Researcher: The target is an RNA-binding protein from Flavobacteriales, possibly a single domain: MRIDIYLWYLRYYKSRSQSSKACRQGHVRIDKQIIKPSREIFIGDKVMVRKNQINRVFEVLDFPKSRVGAKIVNLYRQDITPKEAFENARFQSLSRGPKRDQGSGRPTKKDRREIENYQEDKIE

The starting minibinder is: NEEYERAVKAIARQIIRAYEEMGLSVEDLDFDSMILLGKLTLDILKGKLSEDVAERIFVREASKSKSEKEIEEMLSSFRIVLEKLRAQ

Modeller: Every structure and outcome here is computed by a prediction model, with nothing measured in a lab.

Researcher: What does the binder mutation N1S do?

Modeller: N1 sits at the chain's tip, without lasting target contact. Predicted affinity holds level, and the parent sequence stays. Serine finds no partner either.

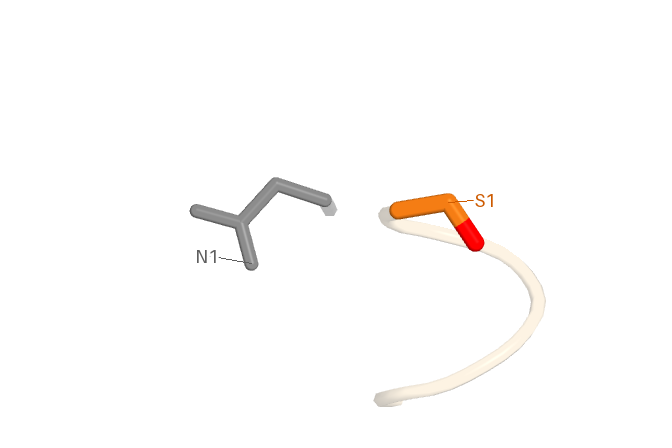
N1S is shown with the old side chain gray and the new one orange, while target residues, blue in close-ups, are too distant to appear. The close-ups each come from a single predicted structure, whose polar contacts are dashed; the text counts only contacts that most of the models share.

Researcher: What about K9G/R17Q/M34Y?

Modeller: In binder helix 1, K9 lies against target L75 and hydrogen-bonds to target Q78, while R17 forms a salt bridge with target D62 beside target K65. M34 in helix 2 also meets target L75. Predicted affinity falls steeply. The mutant cannot be placed reliably, so the three effects remain unresolved.

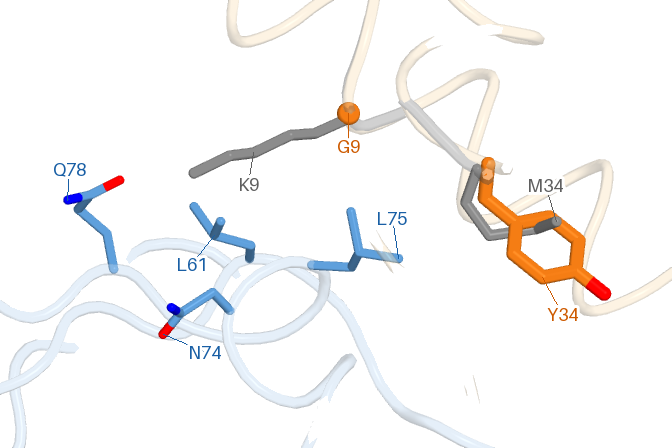
K9G and M34Y are overlaid on the earlier pose beside target L61, N74, L75 and Q78.

Researcher: How does I16H/E20R/M34L fare?

Modeller: From helix 1, I16 grazes target I72, L75 and Y76, and E20 brushes target S66. Binder M34 rests on target L75. The mutant is inferior by the score, with no dependable binding geometry. Polar histidine may suit that greasy patch poorly, but no mutation is isolated.

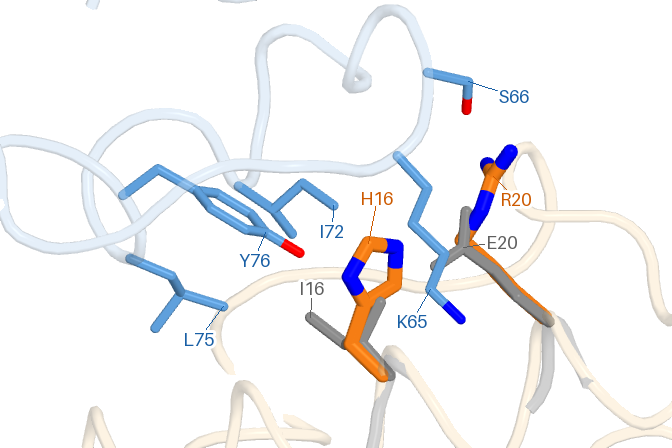
I16H and E20R are overlaid on the earlier pose near target K65, S66, I72, L75 and Y76.

Researcher: And E20I/V26M/L29W?

Modeller: Binder E20 skims target S66. In the following loop, V26 and L29 lightly touch target I72, and L29 also target K71. Predicted affinity falls sharply, and the docking is uncertain. Bulkier loop residues might crowd the target, though that is conjecture.

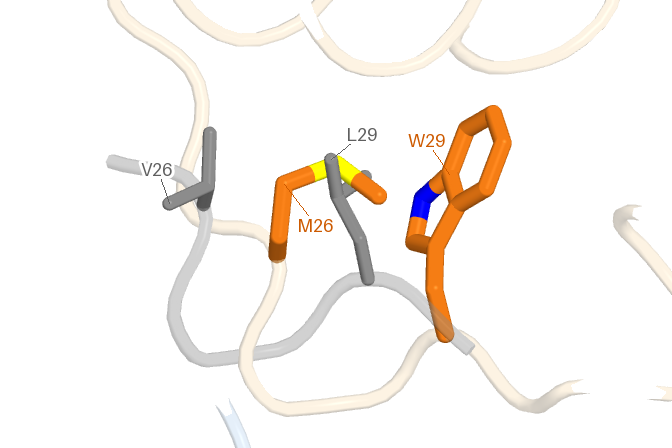
L29W and V26M are shown with no target residue near enough to draw.

Researcher: What happens with I16V alone?

Modeller: Binder I16 has only glancing contact with target I72, L75 and Y76. Predicted affinity rises greatly, and this becomes the parent sequence. Binder V16 and L29 now settle against target I72, and binder E27 gains a salt bridge to target R11. Binder R13 loses target L61, and binder R17 its bridge to target D62. Removing one carbon probably lets the helix and loop seat more closely around target I72.

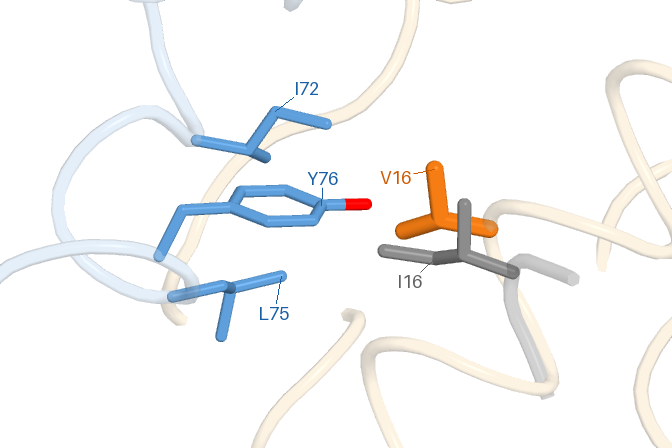
I16V is shown with target I72, L75 and Y76.

Researcher: What does E20S/D30N do from there?

Modeller: Binder E20 now hydrogen-bonds to target S66, and loop residue D30 leans on target K71. By the score, the mutant is inferior. N30 keeps its contact, but S20 has none. Serine may be too short, and neutralizing D30 may weaken attraction to the target lysine.

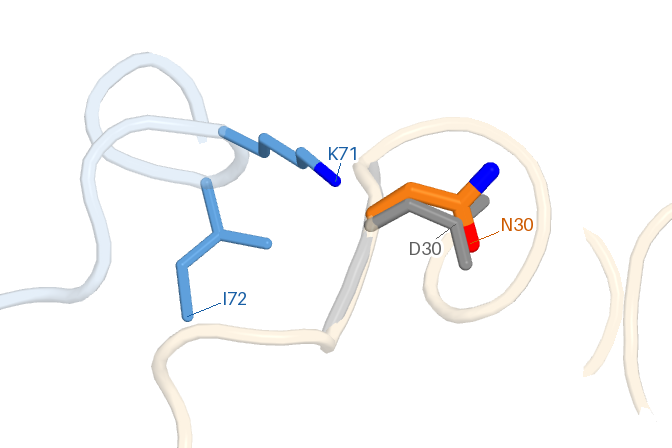
D30N is shown beside target K71 and I72.

Researcher: How about E27Y/M34F/I35Y?

Modeller: The binder loop's E27 pairs with target R11, while M34 and I35 in helix 2 cover target L75. Predicted affinity falls a long way. Y27 merely brushes target R11, R67 and G69, F34 grazes target I72 and L75, and Y35 loses contact. The lost bridge and helix 2 packing probably outweigh the contacts regained by binder K9 and R13.

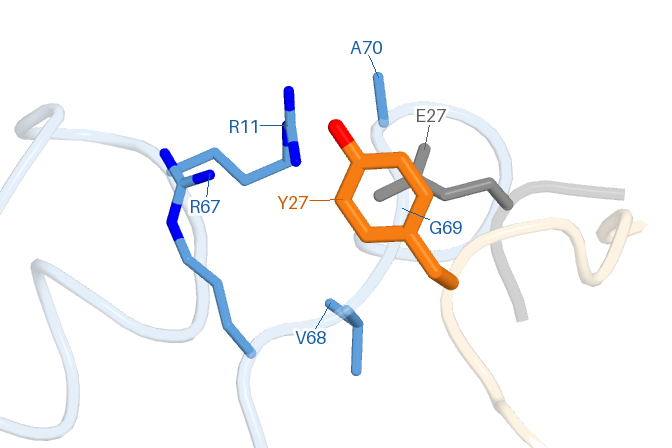
E27Y is shown with target R11 and the target loop from R67 to A70.

Researcher: What does V16L give?

Modeller: Binder V16 sits against target I72. The leucine mutant is inferior by the score. It reaches target I72 and Y76, but binder A12, E27 and L29 lose their contacts with target L75, R11 and I72, respectively. The larger side chain seems to prop the interface apart.

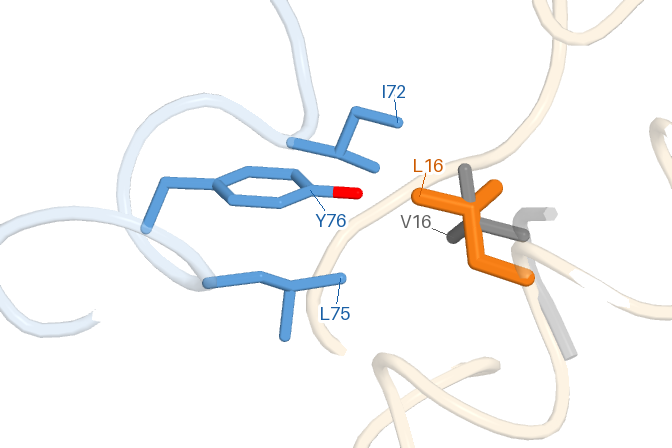
V16L is shown against target I72, L75 and Y76.

Researcher: And V26T/I35T?

Modeller: The binder loop's V26 skims target R67, V68, G69 and I72, and binder I35 rests on target L75. Predicted affinity rises, so both mutations enter the parent sequence. T26 hydrogen-bonds to the backbone of target G69, while T35 only grazes target L75. Binder R17 now lies against target K65, and binder K66 nears the like-charged target K71. Threonine offers a hydroxyl in a valine-sized shape, which plausibly explains the gain, though neither mutation is tested alone.

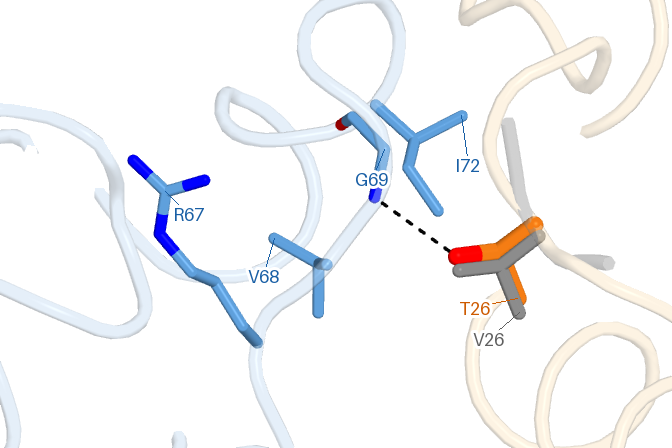
V26T is shown with target R67, V68, G69 and I72.

Researcher: What comes of E27D/D32E/V81A?

Modeller: Binder E27 bridges to target R11, whereas D32 in helix 2 and V81 in helix 4 have no persistent target partner. This mutant is superior by the score and becomes the parent sequence. D27 keeps the bridge, the other two remain uninvolved, and binder K66 is no longer close to target K71. A shorter bridge or reduced repulsion might help, but the credit cannot be divided.

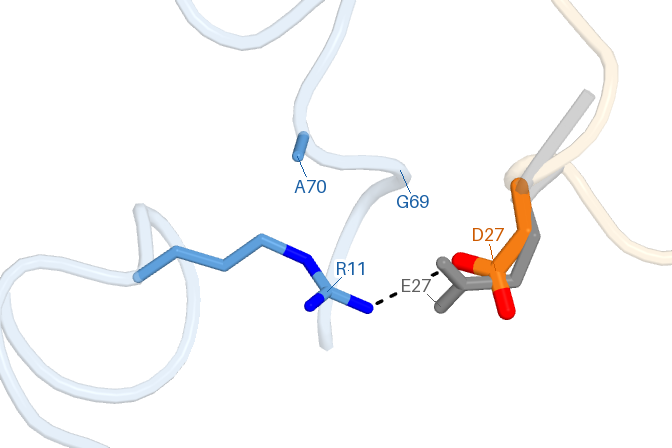
E27D is shown near target R11, G69 and A70.

Researcher: How does R13M/M34N compare?

Modeller: R13 in binder helix 1 lies across target D62, L75 and Y76, forming a salt bridge to that aspartate and a hydrogen bond to the leucine's backbone. Binder M34 covers the same leucine. Predicted affinity falls heavily, and no trustworthy pose emerges. Losing both a charge pair and hydrophobic cover is a likely cause.

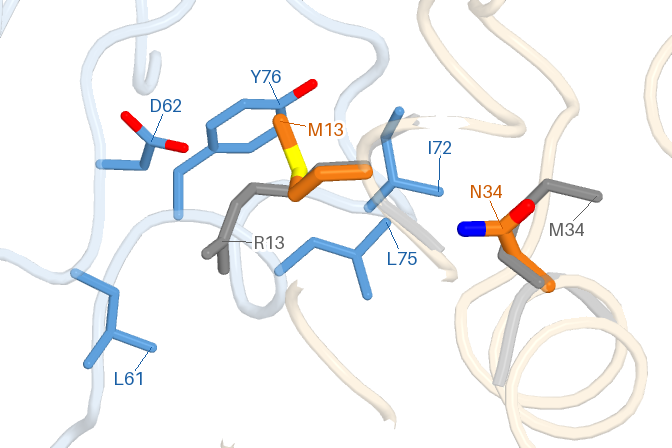
R13M/M34N is overlaid on the earlier pose with target L61, D62, I72, L75 and Y76.

Researcher: What about returning to isoleucine with V16I?

Modeller: Binder V16 still contacts target I72. With the reversal, predicted affinity falls. I16 keeps that contact, but binder L29 loses its own with target I72, again suggesting that extra bulk here displaces the loop.

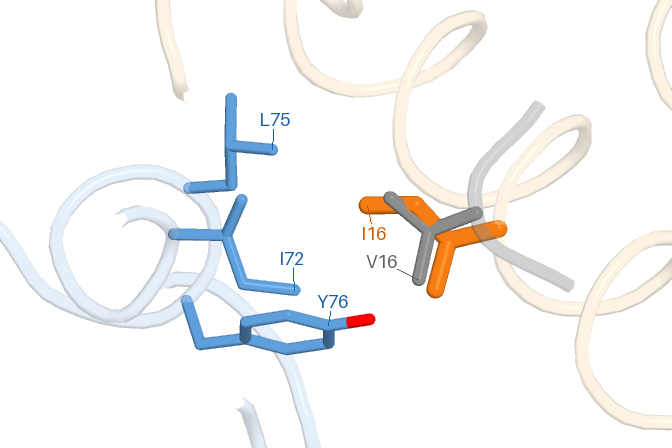
V16I is shown beside target I72, L75 and Y76.

Researcher: And D52E/V53M/S63G?

Modeller: All three lie in binder helix 3 without steadily touching the target. The score is essentially unchanged, and the replacements stay off the interface. The parent sequence is kept.

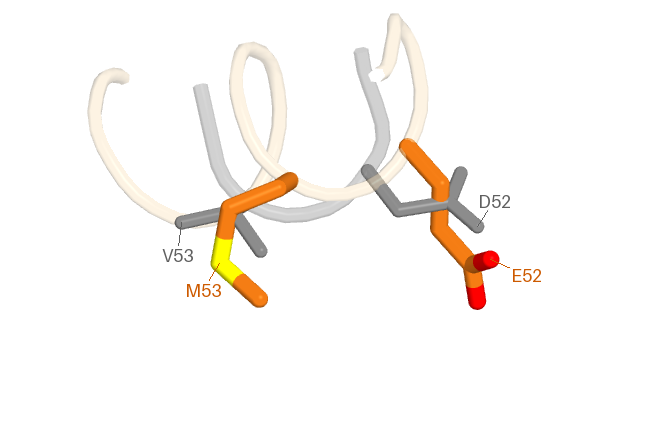
D52E and V53M are shown with no target residue in drawing range.

Researcher: What does R13Q do?

Modeller: Binder R13 supplies the bridge to target D62, along with its packing and backbone hydrogen bond. The mutant is far inferior by the score. Glutamine still touches target D62, L75 and Y76 and keeps the hydrogen bond, but cannot form the salt bridge. That points to the positive charge as the crucial feature.

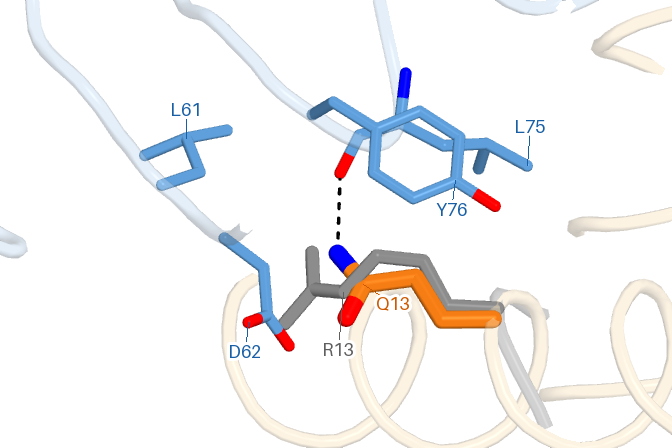
R13Q is shown with target L61, D62, L75 and Y76.

Researcher: How does V53M behave by itself?

Modeller: V53 in binder helix 3 has no regular target contact. Predicted affinity stays about the same, and methionine adds no contact, so it is not carried forward.

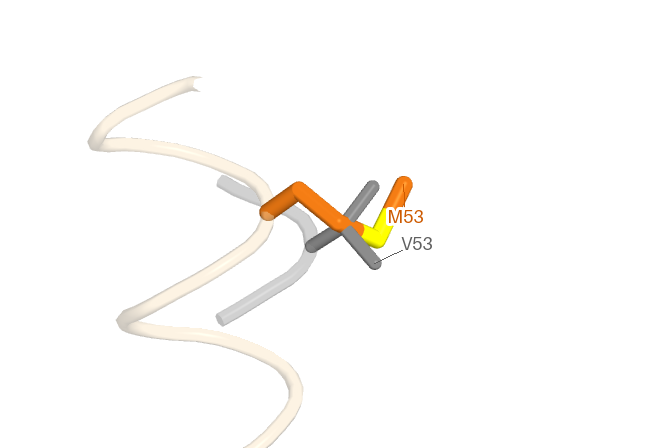
V53M is shown without any nearby target residue.

Researcher: What about the binder's I71V?

Modeller: That isoleucine is in helix 4, off the interface. By the score, mutant and parent sequence are comparable. Valine also has no target partner and is not adopted.

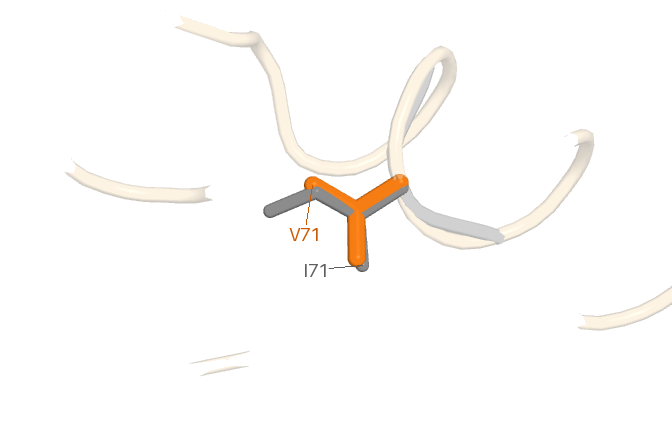
I71V is shown with the old binder overlaid on the new pose and no target residue nearby.

Researcher: And L40V/D52E?

Modeller: Neither L40 in binder helix 2 nor D52 in helix 3 consistently meets the target. Predicted affinity is much the same, probably because the replacements do not engage it either. The parent sequence stands.

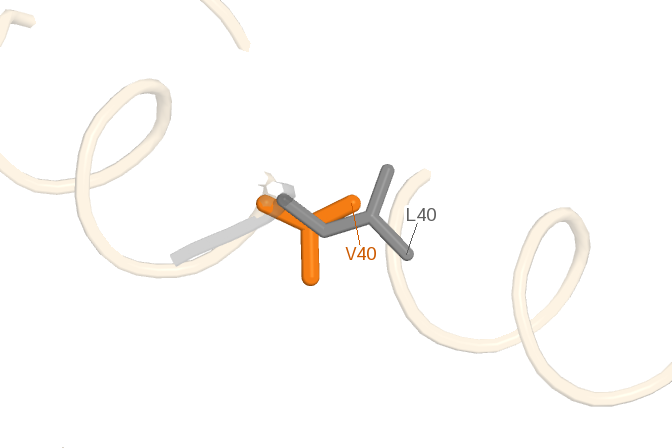
L40V is shown with no target residue close enough to include.

Researcher: Which design is best overall?

Modeller: The one carrying I16V/V26T/E27D/D32E/I35T/V81A, with a confidently modelled interface and predicted affinity far above the start: NEEYERAVKAIARQIVRAYEEMGLSTDDLDFESMTLLGKLTLDILKGKLSEDVAERIFVREASKSKSEKEIEEMLSSFRIALEKLRAQ

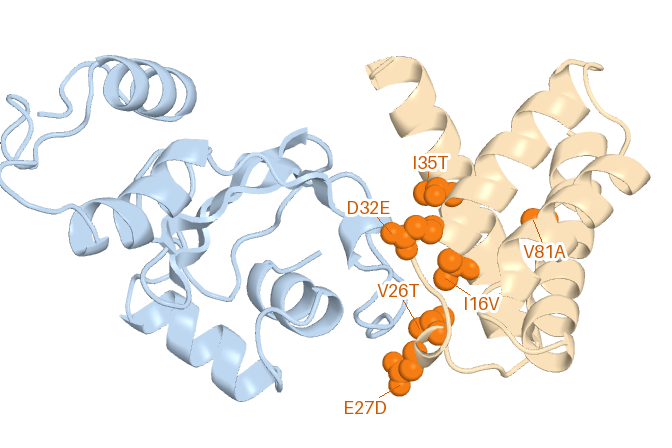
The final complex shows the target in pale blue and the binder in pale orange, with side chains that differ from the start as orange spheres.

Researcher: What does this target want from a binder?

Modeller: The predictions favor closely fitted hydrophobic cover of target I72 and L75. Binder V16 and L29 meet the isoleucine, while binder A12, F31 and M34 surround the leucine. The clearest preferences, each tested by single mutations, are a compact valine at binder position 16 and a positive arginine at 13, facing target D62.

Around that core, the favored design has an acid at binder position 27 for target R11, a small hydroxyl at 26 for the backbone of target G69, and glutamate at 20 for target S66. Binder D30 and the backbone of binder F31 engage target K71, and binder R6 and K9 reach target E59 and Q78. These rest on combined mutants or modelled contacts alone, so they are less certain.

The predictions argue against enlarging binder position 16 or neutralizing 13 and, more tentatively, against bulky loop replacements or substituting M34. The mutations tried on their own away from the interface make little predicted difference.